The target is a Roadblock/LAMTOR2 domain-containing protein from the Asgard group of archaea. The site combines a largely hydrophobic strand surface (V66, T67, A68, L69, V76, I78) with K56 and E57, the loop around P80, and the stretch from M103 to T108, which runs from a loop into a helix.

Target sequence: MVNTIKRTIRIIQSNYPSIRGACVFTSEGRIAFQTENMQLGSDASRLLQVWQQNQKEFTIKHLNFVTALRDKNSFVGINPSGATSIICGTGRGTWYVAVFVPMDVDKTSILKECQRAAKSIESTTSIFSI

The binder is a nanobody, and both chains are numbered sequentially rather than by an antibody scheme.

Starting nanobody: EVQLVESGGGLVQAGGSLRLFCAASGFTVSTNIMAWLRQAPGKRREWVALILPDGSIYYADSVKDRFTISRDNAKNTVSLQMNSLKPEDTAIYFCARLDPRLRLLWGQGTQVTVSS

Folding the sequences together gives this model.
């Protein structure tokens, strides 16, 4: 499981070199994989709470963000003074893929890839949990 | 065709006030996250104030209680009232639209210089 997740993240980072870090976690906030430069720890649970509660301002890794996009499968937080954004995607809401990217880049394709990665992990996990 | 144009900058003594204006064209300010940022010479860009579509307002700690962001939806403008100015407020001030999917949209900036 973890090796499959690592491969998935490696492919995304190869395709999108602007990604500064990645973290994969469950709906309970349990981290399955995180890169050295995106070790969320308890901030994974905080991000899910921000998403669920529709919070407009929040702190992750001691950085202040404003919620810029929030829907069922997509979340984008922008740090207005910094050069970073946090992008998080899910498929069915059981697995989440989050990345840091520079704030001044087109984030559309990266968000879609986070959602695709989460959907792939969810499908693999569902098969094994039968 | 999408533009932000700042104005109202200038030279002012410490303790003084200035009001900055940002005119937007090609999009509506009231349905977007609008911000003021600033950049002093040799320093990183920093945020100053935010106004969200729902009217929620946030300030950086360094300007809280001295600066006031507002918008005029009829004129499609955003303003920044700056009171009790300090020399450390000297910077180029930028109006910006923060887009969740696209690159940031910035104005050209307006210079604010606060003399001691």
């Amino acid at each position: 499981m973890v090796n499959t997740i690592k491969r998935t993240i490696r492919i995304i980072q190869s395709n999108y070199p602007s990604i500064r870090g990645a973290c994969v976690f469950t709906s309970e906030g349990r981290i399955a994989f995180q890169t050295e430069n995106m070790q969320l720890g308890s901030d994974a649970s905080r991000l899910l709470q921000v998403w669920q509660q529709n919070q407009k301002e929040f702190t992750i890794k001691h950085l202040n963000f404003v919620t810029a996009l929030r829907d069922k499968n997509s979340f984008v937080g922008i740090n207005p003074s910094g050069a970073t954004s946090i992008i998080c995607g899910t498929g069915r809401g059981t697995w989440y893929v989050a990345v840091f990217v520079p704030m001044d880049v087109d984030k559309t394709s990266i968000l879609k890839e986070c959602q695709r990665a989460a959907k792939s992990i969810e499908s693999t996990t569902s098969i094994f949990s039968i | 065709e999408v533009q932000l144009v700042e104005s109202g900058g200038g030279l002012v003594q410490a303790g003084g006030s200035l009001r900055l204006f940002c005119a937007a064209s090609g999009f509506t300010v009231s349905t977007n996250i609008m911000a003021w940022l600033r950049q002093a010479p040799g320093k990183r860009r920093e945020w100053v104030a935010l106004i969200l579509p729902d009217g929620s307002i946030y300030y950086a700690d360094s300007v809280k209680d001295r600066f006031t962001i507002s918008r005029d939806n009829a004129k499609n403008t955003v303003s920044l009232q700056m009171n009790s100015l300090k020399p450390e407020d000297t910077a180029i001030y930028f109006c910006a639209r923060l887009d969740p999917r696209l690159r940031l949209l910035w104005g050209q900036g307006t210079q604010v210089t606060v003399s001691s």

All structures and binding changes here are computed predictions, not experimental observations. Each mutant is built on and compared with the template, meaning the best design so far.

## Mutant 1: Y58L

Y58, in the binder's CDR2, rests against target E57. With Y58L, predicted binding comes out stronger than for the starting design. Leucine keeps that contact and adds target V66, which plausibly suits a nonpolar side chain, although binder R103 loses a hydrogen bond to the backbone of target D104. This becomes the template.

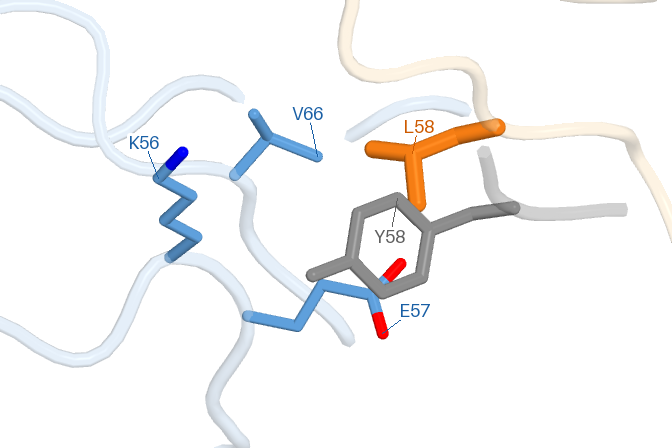
Y58L near target K56, E57 and V66, with the old side chain gray, the new one orange and target residues blue. Only one of the repeated predictions is pictured each time, with dashes for its possible hydrogen bonds; the text counts only contacts that most of the models share.

## Mutant 2: L52Y and R101K

L52 in CDR2 touches target V66, while R101 in CDR3 forms a salt bridge with target D106 and a backbone hydrogen bond with K107. Together, the substitutions greatly enhance predicted affinity. Y52 now hydrogen-bonds to the backbone of target T67, and K101 keeps the backbone bond but lacks the salt bridge in this model. The tyrosine's new bond is a likely contributor, though this pair cannot separate the two effects. Both mutations carry forward.

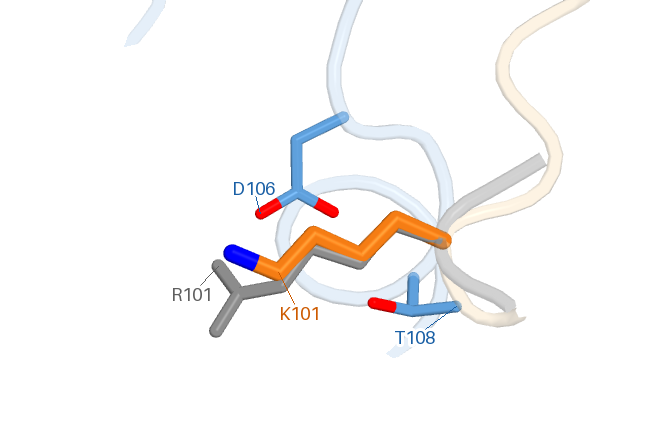
R101K beside target D106 and T108.

## Mutant 3: K101D and R103K

Binder K101 lies against target D106, and R103, also in CDR3, runs along target D104, V105 and D106. According to the prediction, this pair makes the binder worse at holding the target. The contacts persist, but D101 puts a negative charge beside D106. Repulsion is a reasonable explanation, and the shorter K103 may also contribute. The template stays.

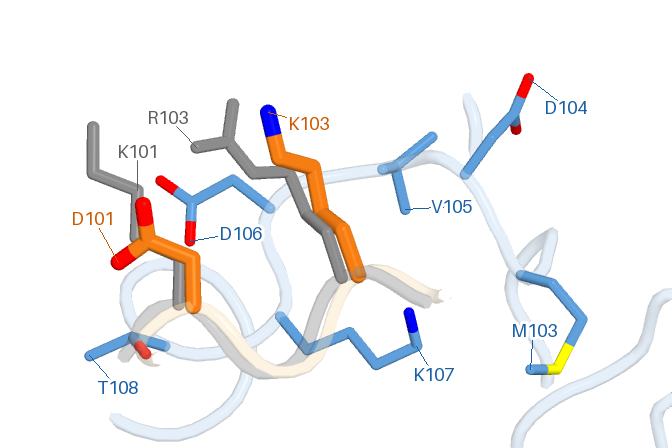
K101D and R103K along target residues M103 to T108.

## Mutant 4: L58F

In the template, L58 contacts target K56 and V66. With L58F, computed binding is about equal to the template's. Phenylalanine keeps both contacts and adds E57, so either nonpolar side chain seems to serve. Leucine is retained.

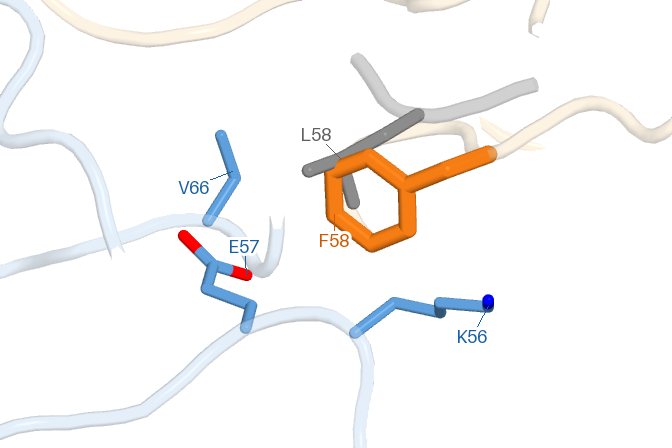
L58F beside target K56, E57 and V66.

## Mutant 5: P100N and L102N

In CDR3, P100 only grazes target T108, whereas L102 sits against L69, V76 and K107 and hydrogen-bonds to K107 through its backbone. The two substitutions sharply reduce predicted affinity. N102 keeps the hydrogen bond but loses L69. A polar amide probably suits this hydrophobic patch poorly, and removing the proline may also loosen the loop. Neither is kept.

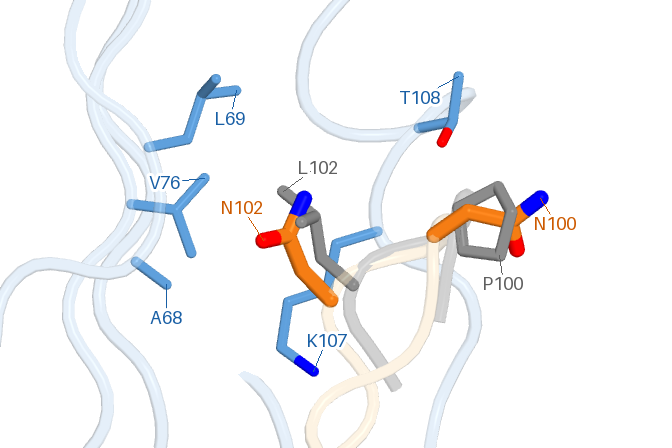
P100N and L102N near target L69, V76, K107 and T108.

## Mutant 6: R103M

Binder R103 covers target D104, V105 and D106. The model says R103M leaves the binder worse at holding the target. Methionine touches the same three residues, so the likely cost is the missing positive charge near two aspartates. Arginine stays.

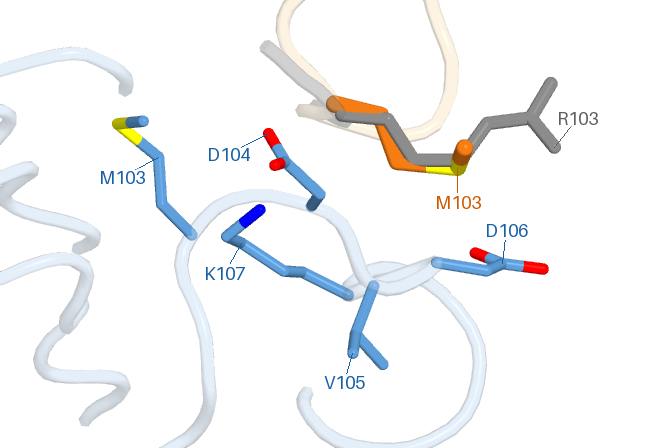
R103M beside target D104, V105 and D106.

## Mutant 7: L104F

Binder L104, in CDR3, touches target M103 and shares a backbone hydrogen bond with it. With L104F, modelled binding comes out stronger than for the template. The hydrogen bond goes, but the ring reaches target I78 and P80 as well as M103, probably burying more nonpolar surface. A salt bridge between binder D54 and target K56 also appears. This is the new template.

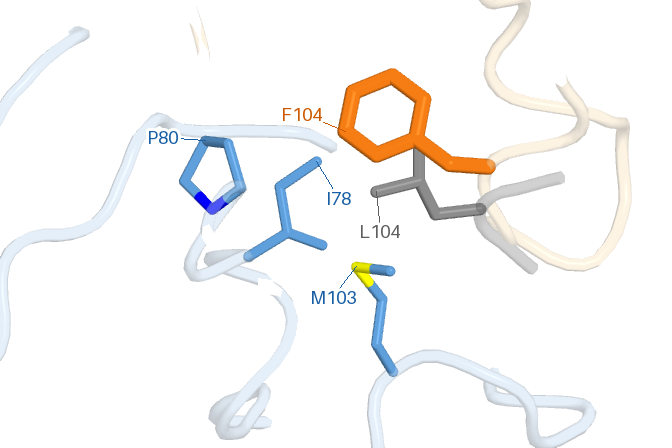
L104F among target I78, P80 and M103.

## Mutant 8: F104I

Binder F104 spans target I78, P80 and M103. The F104I substitution reduces predicted affinity. Isoleucine holds only M103, much as leucine did, which suggests that it is too small to cover the patch. The template is unchanged.

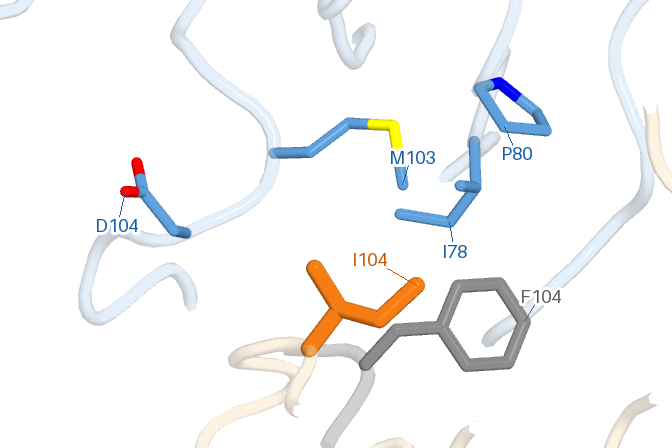
F104I near target I78, P80, M103 and D104.

## Mutant 9: F104Y

Again the starting point is the binder's phenylalanine against target I78, P80 and M103. F104Y is predicted to make the binder worse at holding the target. Tyrosine keeps all three contacts, so local packing does not explain the drop. Its hydroxyl may be awkward to accommodate, and binder Y52 and D54 both lose their interactions with target K56. Phenylalanine remains.

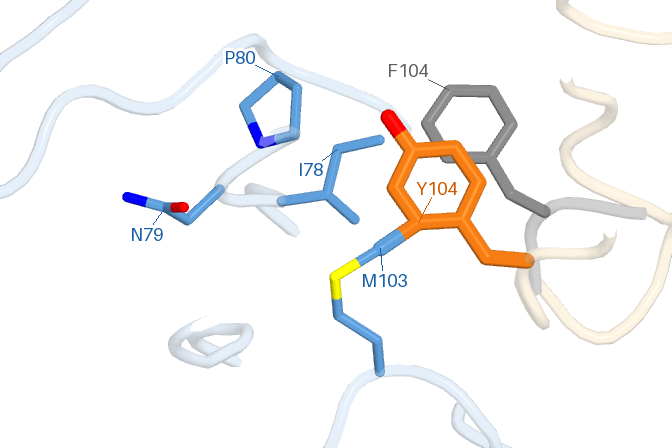
F104Y beside target I78, N79, P80 and M103.

## Mutant 10: F104P

Here proline replaces the binder's ring on target I78, P80 and M103. Predicted binding comes out weaker than for the template. P104 touches only target M103 and D104, and binder L98 loses target A68 and I78. Proline probably both uncovers the patch and reshapes CDR3, and it is not carried forward.

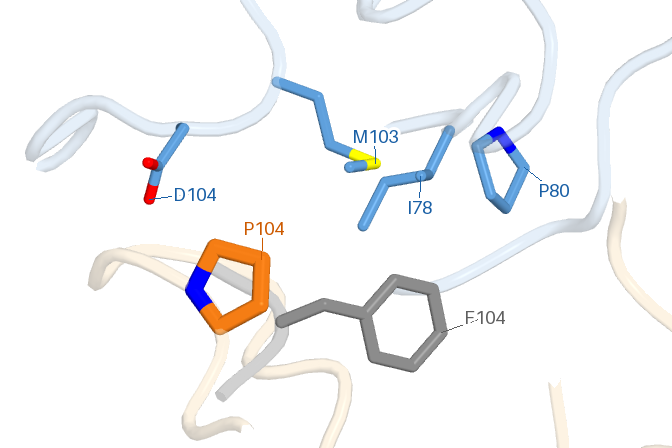
F104P near target I78, P80, M103 and D104.

## Mutant 11: Y52P and R103L

Binder Y52 leans on target K56 and hydrogen-bonds to the T67 backbone, while R103 contacts target D104 and V105. These substitutions greatly reduce computed affinity. The model cannot place the binder reliably, so there are no new contacts to interpret. Losing a hydrogen-bonding group and a positive charge together is a plausible cause. The template stands.

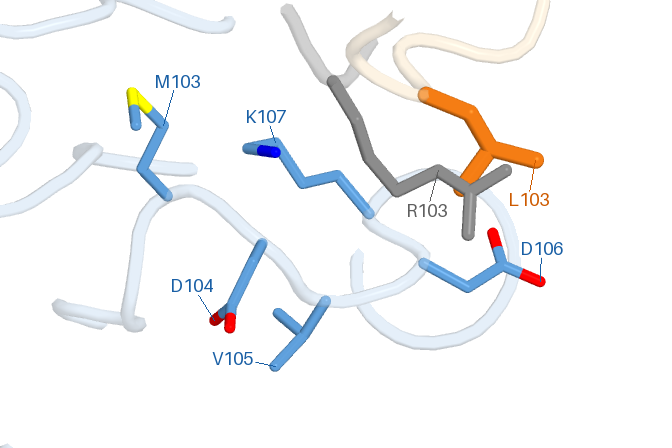
R103L alongside target residues M103 to K107.

## Mutant 12: L50A

L50, in CDR2, only brushes target V66. According to the prediction, L50A makes the binder worse at holding the target. Alanine makes no consistent target contact, binder L58 loses V66, and the salt bridge from binder D54 to target K56 disappears. L50 may therefore matter mostly as support for its neighbors, and it is retained.

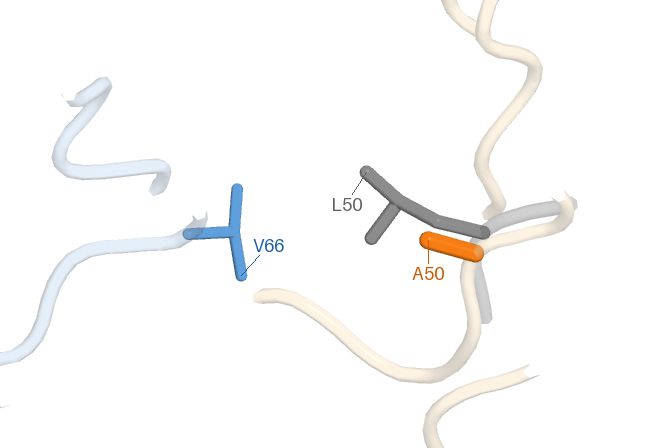
L50A near target V66.

## Mutant 13: P100D and L102A

Binder P100 sits at the edge of target T108, and L102 covers L69, V76 and K107. With P100D and L102A, predicted binding is much weaker than for the template. A102 loses L69, D100 makes only glancing contacts, and binder K101 loses its backbone bond to K107. As in mutant 5, lost hydrophobic packing and a looser loop could each be responsible. Both mutations are dropped.

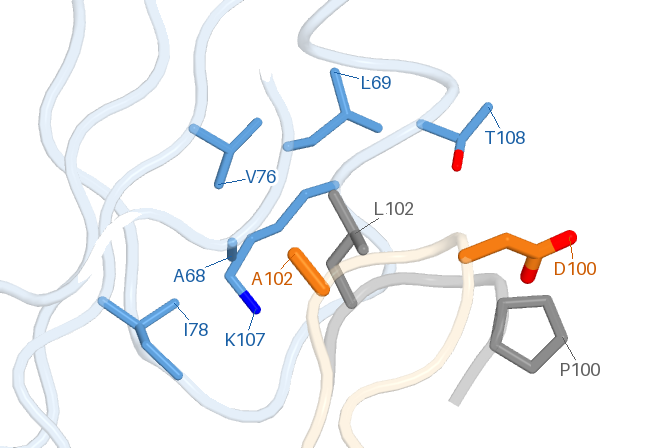
P100D and L102A near target L69, V76, K107 and T108.

## Mutant 14: L98W and F104W

L98, in CDR3, rests on target A68 and I78, and binder F104 shares I78 while also covering P80 and M103. The double substitution strongly reduces modelled affinity. W98 keeps its contacts and adds a hydrogen bond to the A68 backbone, but W104 merely skims I78 and M103. Two tryptophans may be too bulky for this shared surface. Neither is kept.

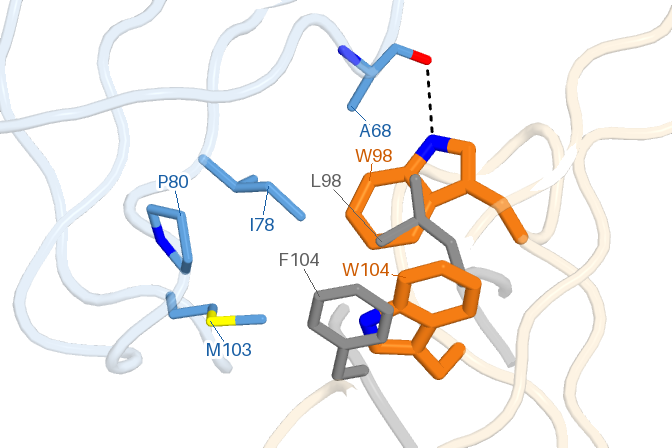
L98W and F104W around target A68, I78, P80 and M103.

## Mutant 15: L58F and R103N

Binder L58 touches target K56 and V66, and R103 lies on target D104 and V105. The prediction is that this pair makes the binder far worse at holding the target. F58 keeps only K56, while N103 trades its packing for a hydrogen bond to target K107. Since L58F alone was about neutral on an earlier template, the shorter, uncharged N103 is the likelier cause. The template stays.

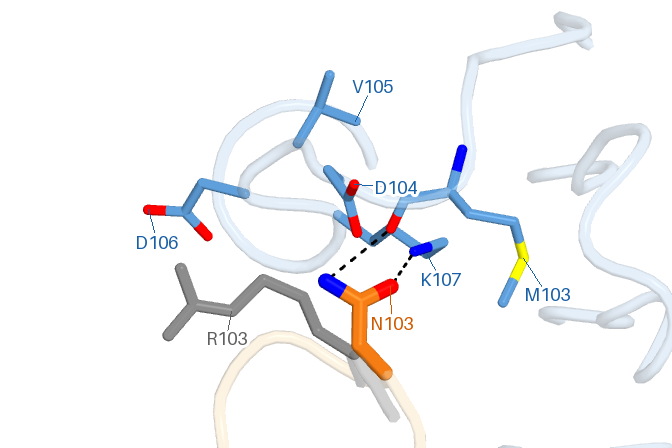
R103N near target D104, V105, D106 and K107.

## Mutant 16: Y52L

This mutation restores the binder's original leucine in place of the tyrosine that contacts target K56 and the T67 backbone. Computed binding comes out far weaker than for the template. L52 has no lasting contact with the target and cannot supply the side-chain hydrogen bond. This isolates position 52 and supports a major role for tyrosine in mutant 2. Y52 is kept.

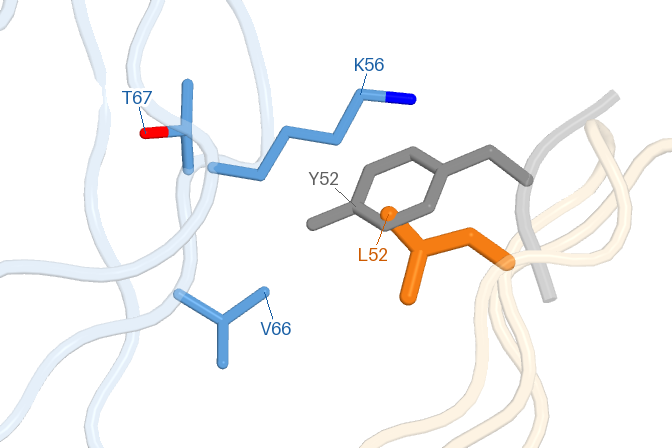
Y52L near target K56, V66 and T67.

## Mutant 17: L98I and F104D

Binder L98 covers target A68 and I78, next to F104 on I78, P80 and M103. These substitutions greatly reduce predicted affinity. I98 loses A68, D104 hardly reaches target M103, and binder L102 comes away from L69 and V76. A carboxylate on a nonpolar patch is the likely problem, though L98I may share the cost. Neither carries forward.

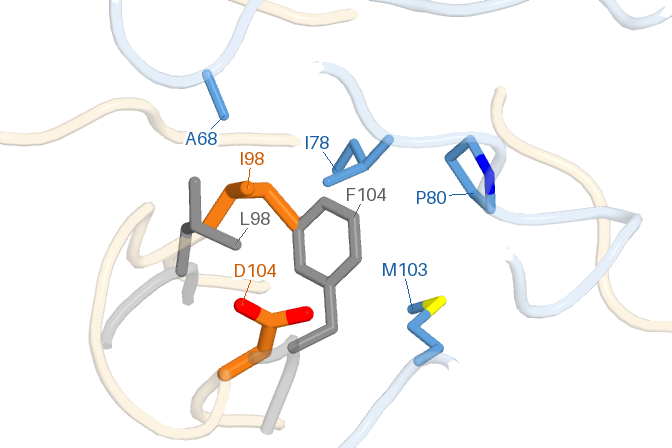
L98I and F104D around target A68, I78, P80 and M103.

## What the predictions favor

The best design is mutant 7, which carries L52Y, Y58L, R101K and L104F. It is predicted to bind far better than the starting nanobody, with a confidently modelled interface.

Final nanobody: EVQLVESGGGLVQAGGSLRLFCAASGFTVSTNIMAWLRQAPGKRREWVALIYPDGSILYADSVKDRFTISRDNAKNTVSLQMNSLKPEDTAIYFCARLDPKLRFLWGQGTQVTVSS

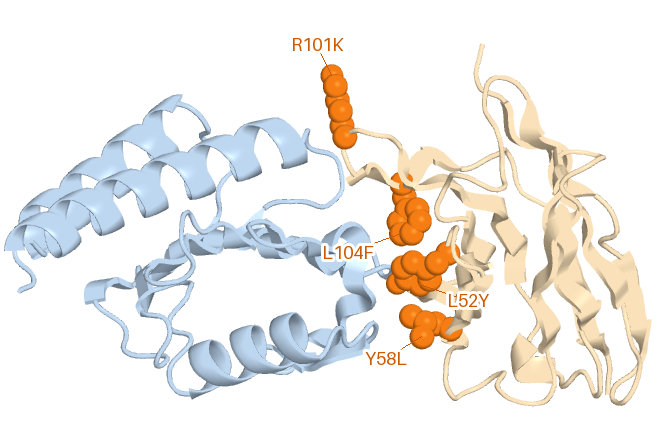
The final complex, with the target pale blue, the binder pale orange and side chains that differ from the start shown as orange spheres.

In CDR2, the predictions favor tyrosine at 52 to hydrogen-bond with the target's T67 backbone. They also favor leucine or phenylalanine at 58 against target V66 and K56, with L50 kept as apparent support.

In CDR3, they favor nonpolar side chains of the right size on the target's hydrophobic surface: L98 on A68 and I78, L102 on L69 and V76, and F104 across I78, P80 and M103. The evidence is clearest at 104, since 98 and 102, like P100, were only changed in pairs. The target's acidic loop appears to want positive neighbors, with binder R103 along D104 and V105, and K101 forming a salt bridge with D106 in the final model.

The predictions argue against an acidic residue beside target D106, an uncharged residue at binder 103, and small, polar or oversized side chains on the hydrophobic patches. At binder 104, even adding a hydroxyl to the phenylalanine is disfavored.